Engineer: The site on msmX, a maltodextrin import ATP-binding protein, mixes hydrophobic and charged side chains across strands and loops. How can a helical minibinder cover the greasy parts while accommodating the charges?

The target is: MGSPQMNFLDATVKVNGAQASLQIGDAVTVPLNAEKSKALIDGGYDGKTVVMGIRPENLSDHPDDLAKSNAIFKAKVNVYELLGAEVFLYFDVNETPITARVDPKTTARPGSEVEFAIDTDKVHVFDKETEKTICN

The 81-residue starting binder is: QTISRVRFLARQFRENYESAVARAKAILARVKQLARSGGSGKGSAEYREWLERFRQTVALTKWNLKNYKTYKRRYERLLAQ

In silico complex, binder last:
């Protein structure tokens, strides 16, 4: 039994001082921690398109995660799947298909407009051309 | 998106579609079994639960098939450049 597959989204790097952020179209800005910011700045990625990776379990619609998050986006749920004791939601962000593994108490169902928090410490960033890891 | 990433995603959606189809078939067999069970039949809570699981899995097969076709078409367009 394999783990849920990572989501990959194109993102534009925005640098302000020592802070890097990932801009995902008009959907969300993802501020990065100091270590990830340094990696993008040192790599010369300011203004470039990169690939953001985020695992399904690091996207959450739980109120506690939403309250703590600095990176929230809205999406319309296309598919709901209860598999064992886990719930998966399938939706599009900026025309990219995304999977989130959420708290099974979620009330989200197909057709719901749902807010999702990104766990920004769990974001991976890859060079768009080489696909090599820039940071975690 | 690079050609290699588009090809990878198309492959992932195809594999997920095939897995979901296999699962849907197994669930449907269970639904049919429950429909024929003495005493419980189609009126049972268990039958309704498994039927809902079937519907969810069919929706997932459609989601993966749609995305497979989208990324396969994109891959073909990138190759034609």
């Amino acid at each position: 039994m394999g783990s849920p597959q990572m989501n990959f989204l194109d993102a534009t790097v925005k640098v302000n001082g020592a802070q890097a952020s990932l801009q995902i179209g008009d959907a969300v800005t993802v501020p990065l921690n100091a270590e990830k910011s340094k990696a993008l700045i040192d790599g010369g990625y300011d203004g470039k398109t990169v690939v953001m990776g985020i695992r399904p379990e690091n996207l959450s619609d739980h109120p506690d995660d939403l309250a703590k998050s600095n990176a929230i986006f809205k999406a319309k749920v296309n598919v709901y799947e209860l598999l064992g004791a886990e719930v998966f939601l399938y939706f599009d962000v900026n025309e990219t298909p995304i999977t989130a593994r959420v708290d099974p108490k979620t009330t989200a169902r197909p057709g719901s407009e749902v807010e999702f928090a990104i766990d920004t410490d769990k974001v991976h960033v890859f060079d768009k051309e080489t696909e090599k890891t820039i940071c975690n | 998106q690079t050609i290699s990433r588009v090809r990878f995603l198309a492959r992932q959606f195809r594999e997920n579609y095939e897995s979901a189809v296999a699962r849907a078939k197994a669930i449907l067999a269970r639904v049919k079994q429950l429909a024929r069970s003495g005493g419980s039949g189609k009126g049972s809570a268990e039958y309704r639960e498994w039927l809902e699981r079937f519907r969810q899995t069919v929706a997932l097969t459609k989601w993966n098939l749609k995305n497979y076709k989208t990324y396969k078409r994109r891959y073909e367009r990138l190759l034609a450049q």

Analyst: We can examine that one change at a time, comparing each variant with the template, the best design so far. All structures and binding effects here are model predictions, and experiments might show otherwise.

Engineer: Binder L60, in helix 2, rests against target V79, E81 and Y90. Could L60M boost binding?

Analyst: No, predicted binding falls sharply, and the variant has no reliable docked pose. Methionine is also hydrophobic, but its longer chain may fit poorly against these strands.

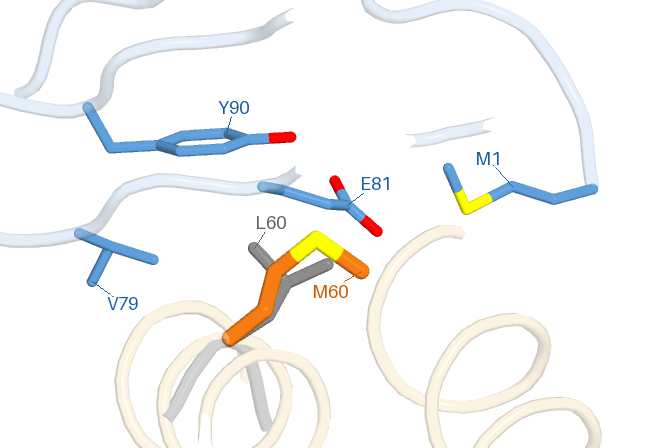
L60M beside target M1, V79, E81 and Y90, with the old side chain gray, the new one orange and target residues blue. Each close-up shows one of several predicted models, with close polar atoms joined by dashes; a bond that most other predictions lack is treated as absent in the text.

Engineer: Binder K66, also in helix 2, makes no lasting target contact. Does K66A outperform the template?

Analyst: No, it is predicted to underperform. Alanine makes no lasting contact either, so the contacts don't explain the loss.

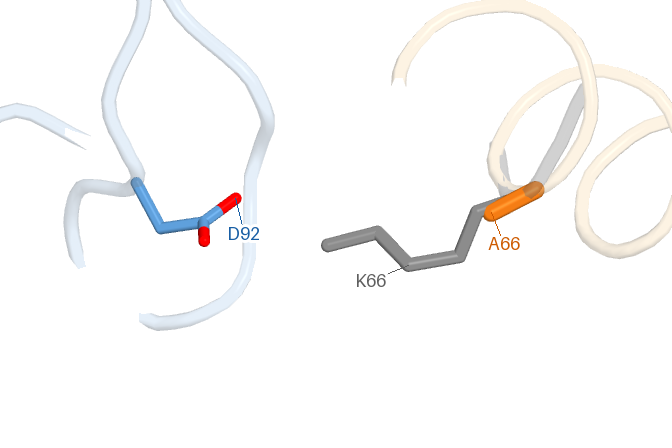
K66A with target D92.

Engineer: Back to binder L60, on target V79, E81 and Y90. Is L60E a stronger or weaker binder?

Analyst: Much weaker in the prediction, with no dependable pose. Glutamate would put a negative charge beside target E81 and against hydrophobic surface, both probably costly.

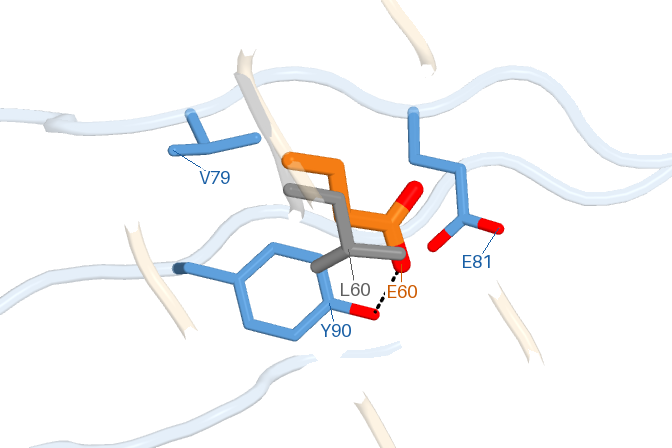
L60E with target V79, E81 and Y90.

Engineer: Binder T2, in the opening loop, leans on target K128. Which way does T2Y shift affinity?

Analyst: Steeply downward, by the model, which cannot place this variant with confidence. A bulky ring may be hard to accommodate beside that charged target loop.

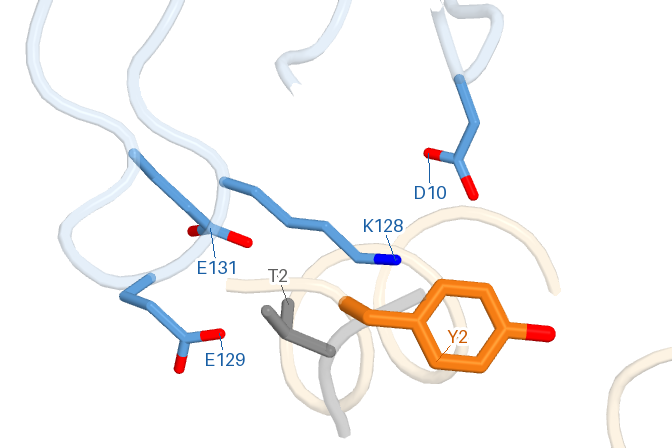
T2Y laid onto the earlier design's pose, with target D10, K128, E129 and E131.

Engineer: Binder N67, in helix 2, sits against target P97. Might N67R bind more poorly?

Analyst: Yes, far poorer binding is expected, and the pose becomes uncertain. Long, charged arginine may not suit a close approach to the nonpolar proline ring.

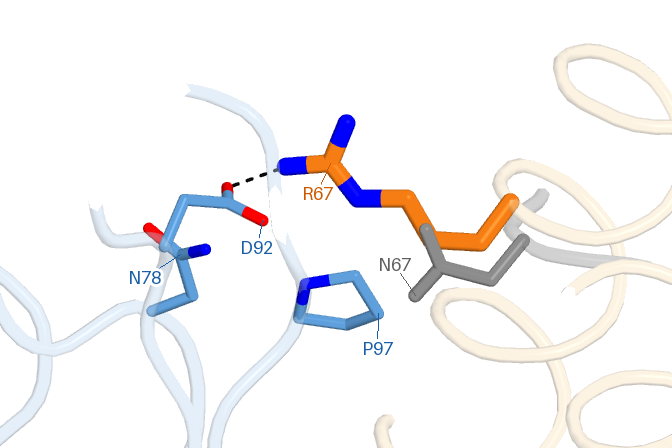
N67R with target N78, D92 and P97.

Engineer: Binder S4, in helix 1, hydrogen-bonds to target E131. Could S4N boost binding?

Analyst: No, predicted binding stays level. Asparagine only grazes E131, while binder R5 gains a salt bridge to it, which may offset the lost hydrogen bond. The template keeps S4.

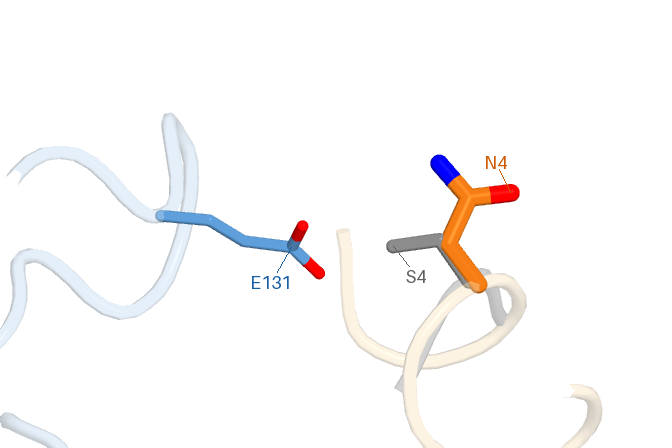
S4N with target E131.

Engineer: Binder W63, in helix 2, covers target N78, V79, Y90, F91, D92 and P97. Does W63F outperform the template?

Analyst: No, it is predicted to underperform badly, with no trustworthy pose. Phenylalanine stays aromatic, but its single ring probably cannot span the patch that tryptophan covers.

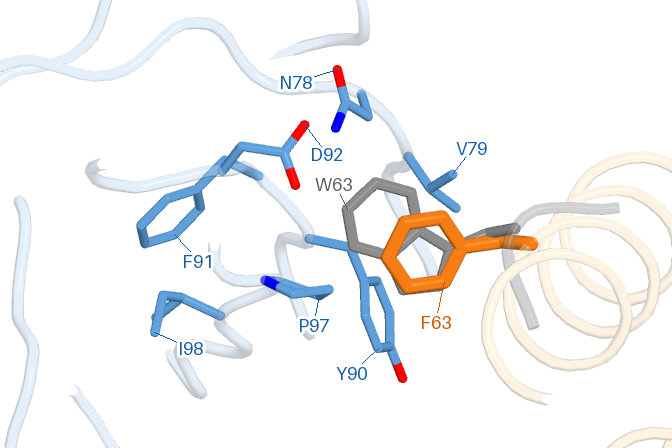
W63F with target N78, V79, Y90, F91, D92, P97 and I98.

Engineer: Consider binder K66 again, with no steady partner on the target. Is K66L stronger or weaker?

Analyst: Weaker, the model says, and leucine finds no partner either. Both replacements remove a positive charge, so lysine may help through longer-range attraction, perhaps to target D92. That remains a guess.

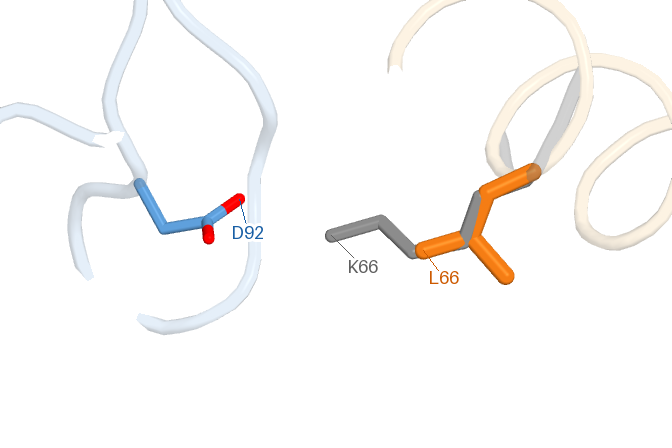
K66L with target D92.

Engineer: Binder Q12, in helix 1, lies against target Q5 and hydrogen-bonds to it. Which way does Q12K shift affinity?

Analyst: Neither way; predicted affinity is about unchanged. Lysine gives up Q5 and just brushes target M6, suggesting that this hydrogen bond is dispensable. Q12 stays.

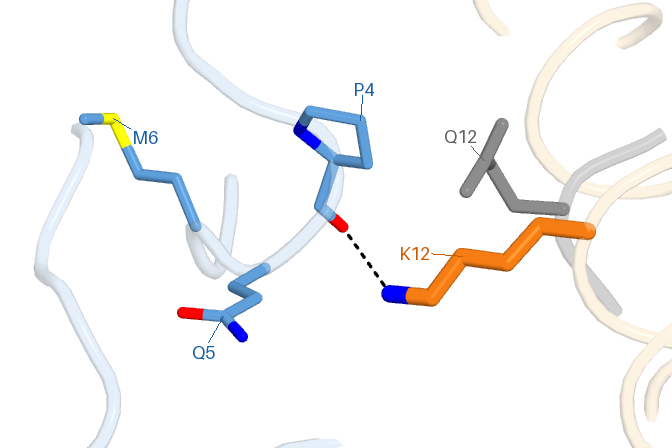
Q12K with target P4, Q5 and M6.

Engineer: Returning to binder T2, against target K128, might T2Q bind more poorly?

Analyst: No, similar binding is expected. Glutamine lightly touches target K128 and E131. A flexible polar chain seems tolerable where tyrosine is not, but with no gain, T2 stays.

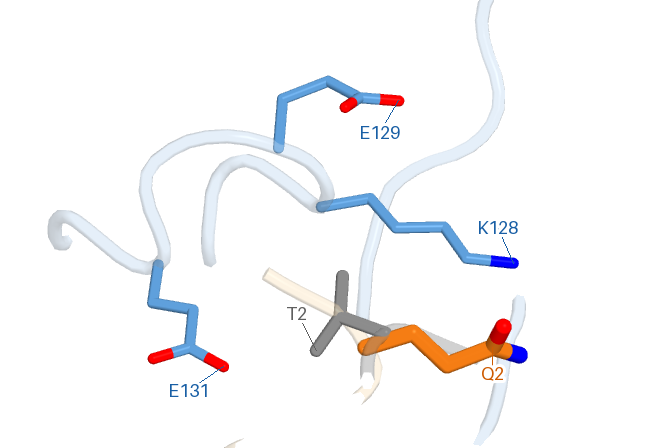
T2Q with target K128, E129 and E131.

Engineer: Binder Q56, in helix 2, packs against target Y80. Could Q56G boost binding?

Analyst: Yes, predicted binding improves, and this variant becomes the template. Glycine only skims target V79 and Y80, but binder E52 gains a salt bridge to target R109. Binder R53 now packs against target L82 and hydrogen-bonds to the backbone of target G84. Glycine usually costs helix stability, yet removing the side chain may let this stretch settle closer.

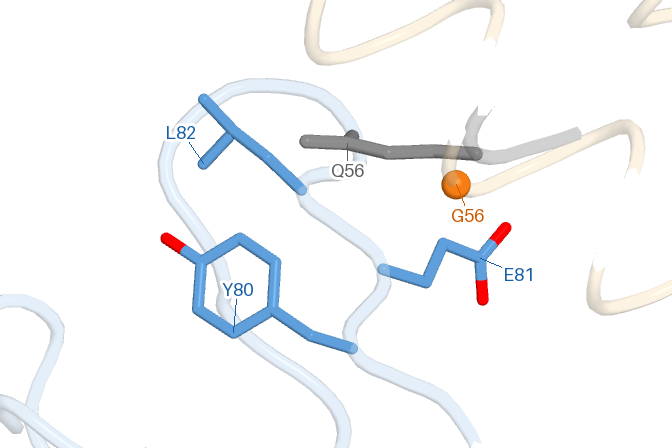
Q56G with target Y80, E81 and L82.

Engineer: Take that binder R53, in helix 2, on target L82 and G84. Does R53N outperform the new template?

Analyst: No, it is predicted to fall far short. Asparagine holds no steady target contact, and binder E52 loses its bridge to target R109. Arginine's reach probably matters, with its hydrocarbon stem serving for packing and its tip for hydrogen bonding.

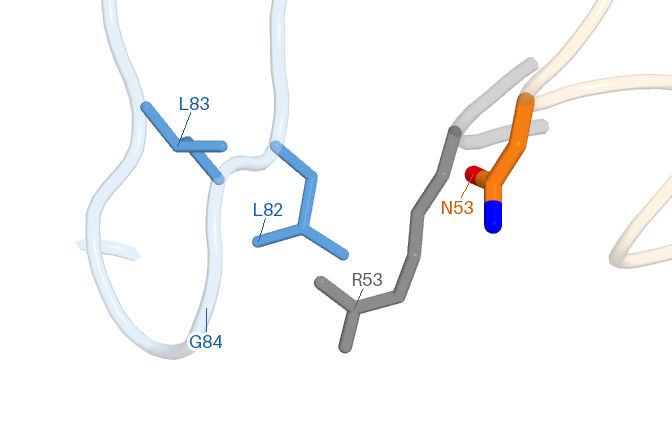
R53N with target L82, L83 and G84.

Engineer: Binder Y71, in helix 2, rests on target P97. Is Y71W stronger or weaker?

Analyst: Weaker, as modelled. Tryptophan still rests on P97, so the contacts leave the drop unexplained. Aromatic rings often stack well on proline, but a larger ring is not automatically better.

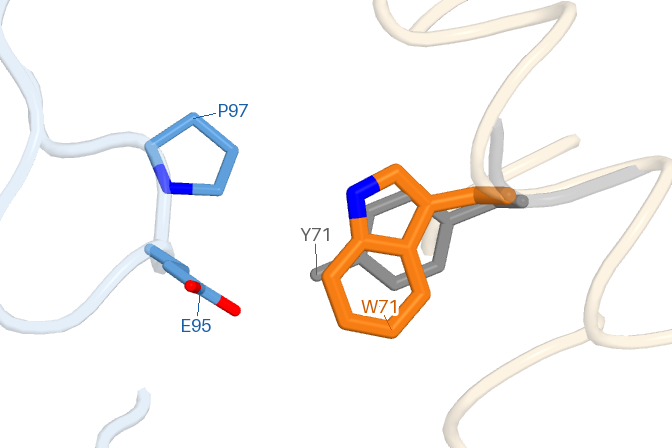
Y71W with target E95 and P97.

Engineer: In this template, binder Q12 still packs against target Q5. Which way does Q12H shift affinity?

Analyst: Sharply downward in the prediction. Histidine keeps the Q5 contact, but binder R53 loses its hydrogen bond to the target G84 backbone. A rigid ring may nudge the whole binder in a way that flexible glutamine and lysine avoid, although lysine was compared on the earlier template.

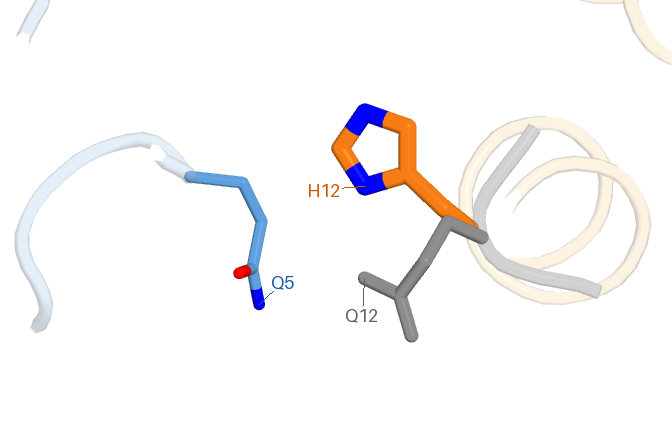
Q12H with target Q5.

Engineer: With G56 in place, binder W63 still covers target N78, V79, Y90, F91, D92 and P97. Might W63F bind more poorly here?

Analyst: Yes, much poorer binding is expected, again without a credible pose. The same loss on two templates supports the idea that this patch needs tryptophan's broad face.

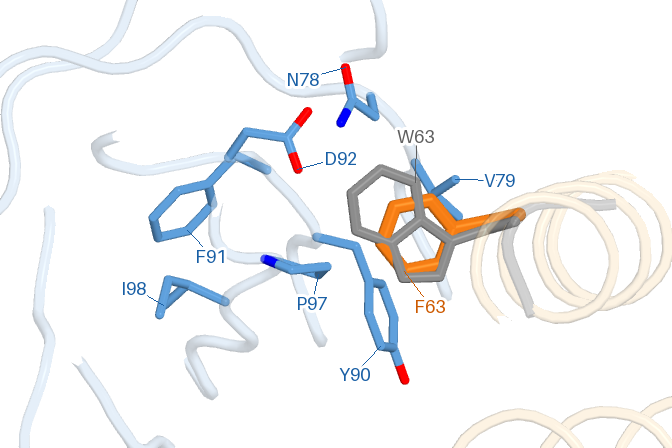
W63F in the G56 template, with target N78, V79, Y90, F91, D92, P97 and I98.

Engineer: Binder L60 still lies on target V79, E81 and Y90. Could L60A boost binding?

Analyst: Yes, predicted binding rises, and L60A joins Q56G in the template. Alanine keeps contact with target E81 and Y90. In helix 1, binder F8 and L9 now pack against the target's own F8, and binder R5 gains a backbone hydrogen bond with target E131. The improvement comes despite losing the links from binder E52 to target R109 and from binder R53 to target G84.

A small side chain probably lets the helices reseat, which would fit the losses with longer methionine and glutamate. Those two were compared before Q56G, however, so alanine's benefit may depend on that glycine.

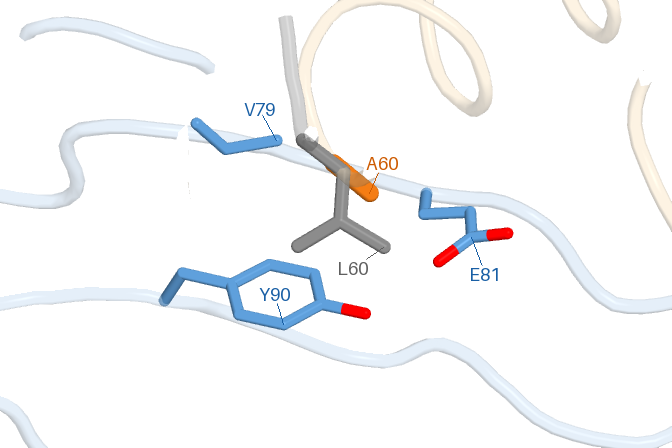
L60A with target V79, E81 and Y90.

Engineer: Binder S19, in helix 1, has no persistent target contact. Does S19D outperform this template?

Analyst: No, they are predicted to perform alike. Aspartate also stays unpaired, so its charge probably has little to act on. S19 is kept.

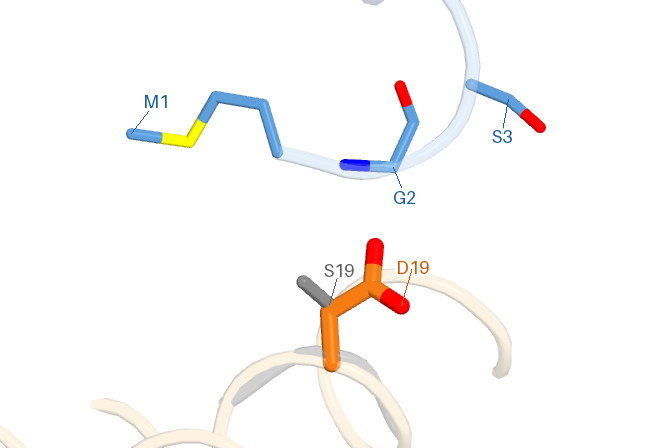
S19D with target M1, G2 and S3.

Engineer: Binder G39 sits in a loop, without steady target contact. Is G39D stronger or weaker?

Analyst: Neither; the model puts it about on par. Aspartate gains no contact, as might be expected so far from the interface, and G39 is kept.

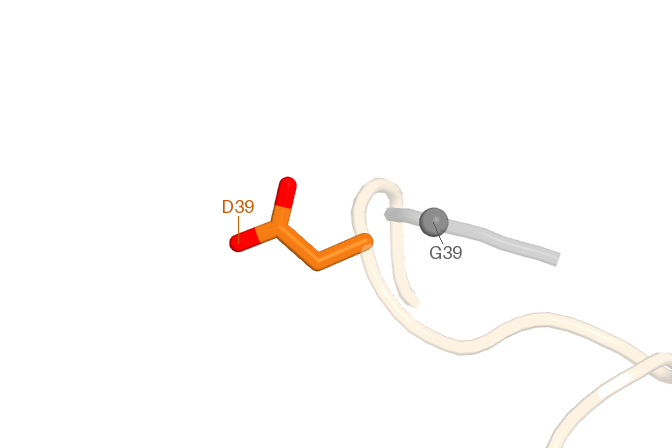
G39D, with no target residue close enough to be drawn.

Engineer: Which design comes out best overall?

Analyst: The one carrying Q56G and L60A. It is predicted to bind far better than the starting design, with a confidently modelled interface.

Its sequence is: QTISRVRFLARQFRENYESAVARAKAILARVKQLARSGGSGKGSAEYREWLERFRGTVAATKWNLKNYKTYKRRYERLLAQ

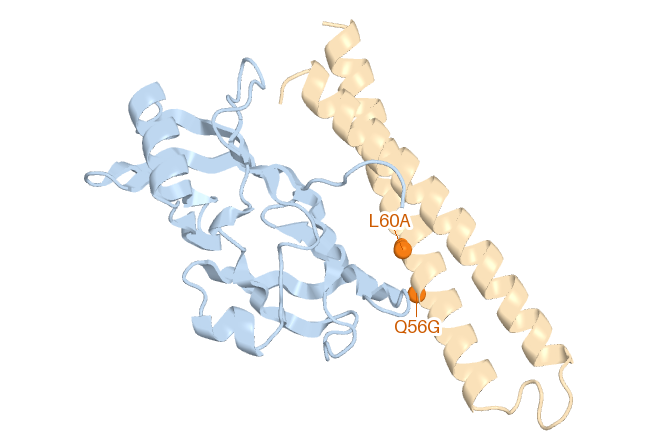
The whole final complex, with the target pale blue, the binder pale orange and side chains that differ from the start as orange spheres.

Engineer: So what does this target want from a binder?

Analyst: The predictions favor a helix 2 that combines a large aromatic anchor with small neighbors. Binder W63 covers target V79, Y90 and P97, while glycine at 56 and alanine at 60 appear to allow a close fit. Binder R53 needs its reach to target L82, and binder N67 and Y71 suit target P97. Lysine is preferred at binder position 66, for unclear reasons.

In the final model, binder F8 and L9 meet target F8, and binder F13 meets target P97. Polar partners answer the acidic residues: binder R23 and T57 engage target E81, binder T2, S4 and R5 engage target E131, and binder R5 also bridges to target D10. Several of these positions were never varied, so their individual worth is unknown.

On the binder, the predictions argue against long or acidic side chains at 60, phenylalanine at 63, asparagine at 53, alanine or leucine at 66, and arginine at 67. They also disfavor tyrosine at 2, histidine at 12 and tryptophan at 71, where the designs do better with less bulky or more flexible side chains.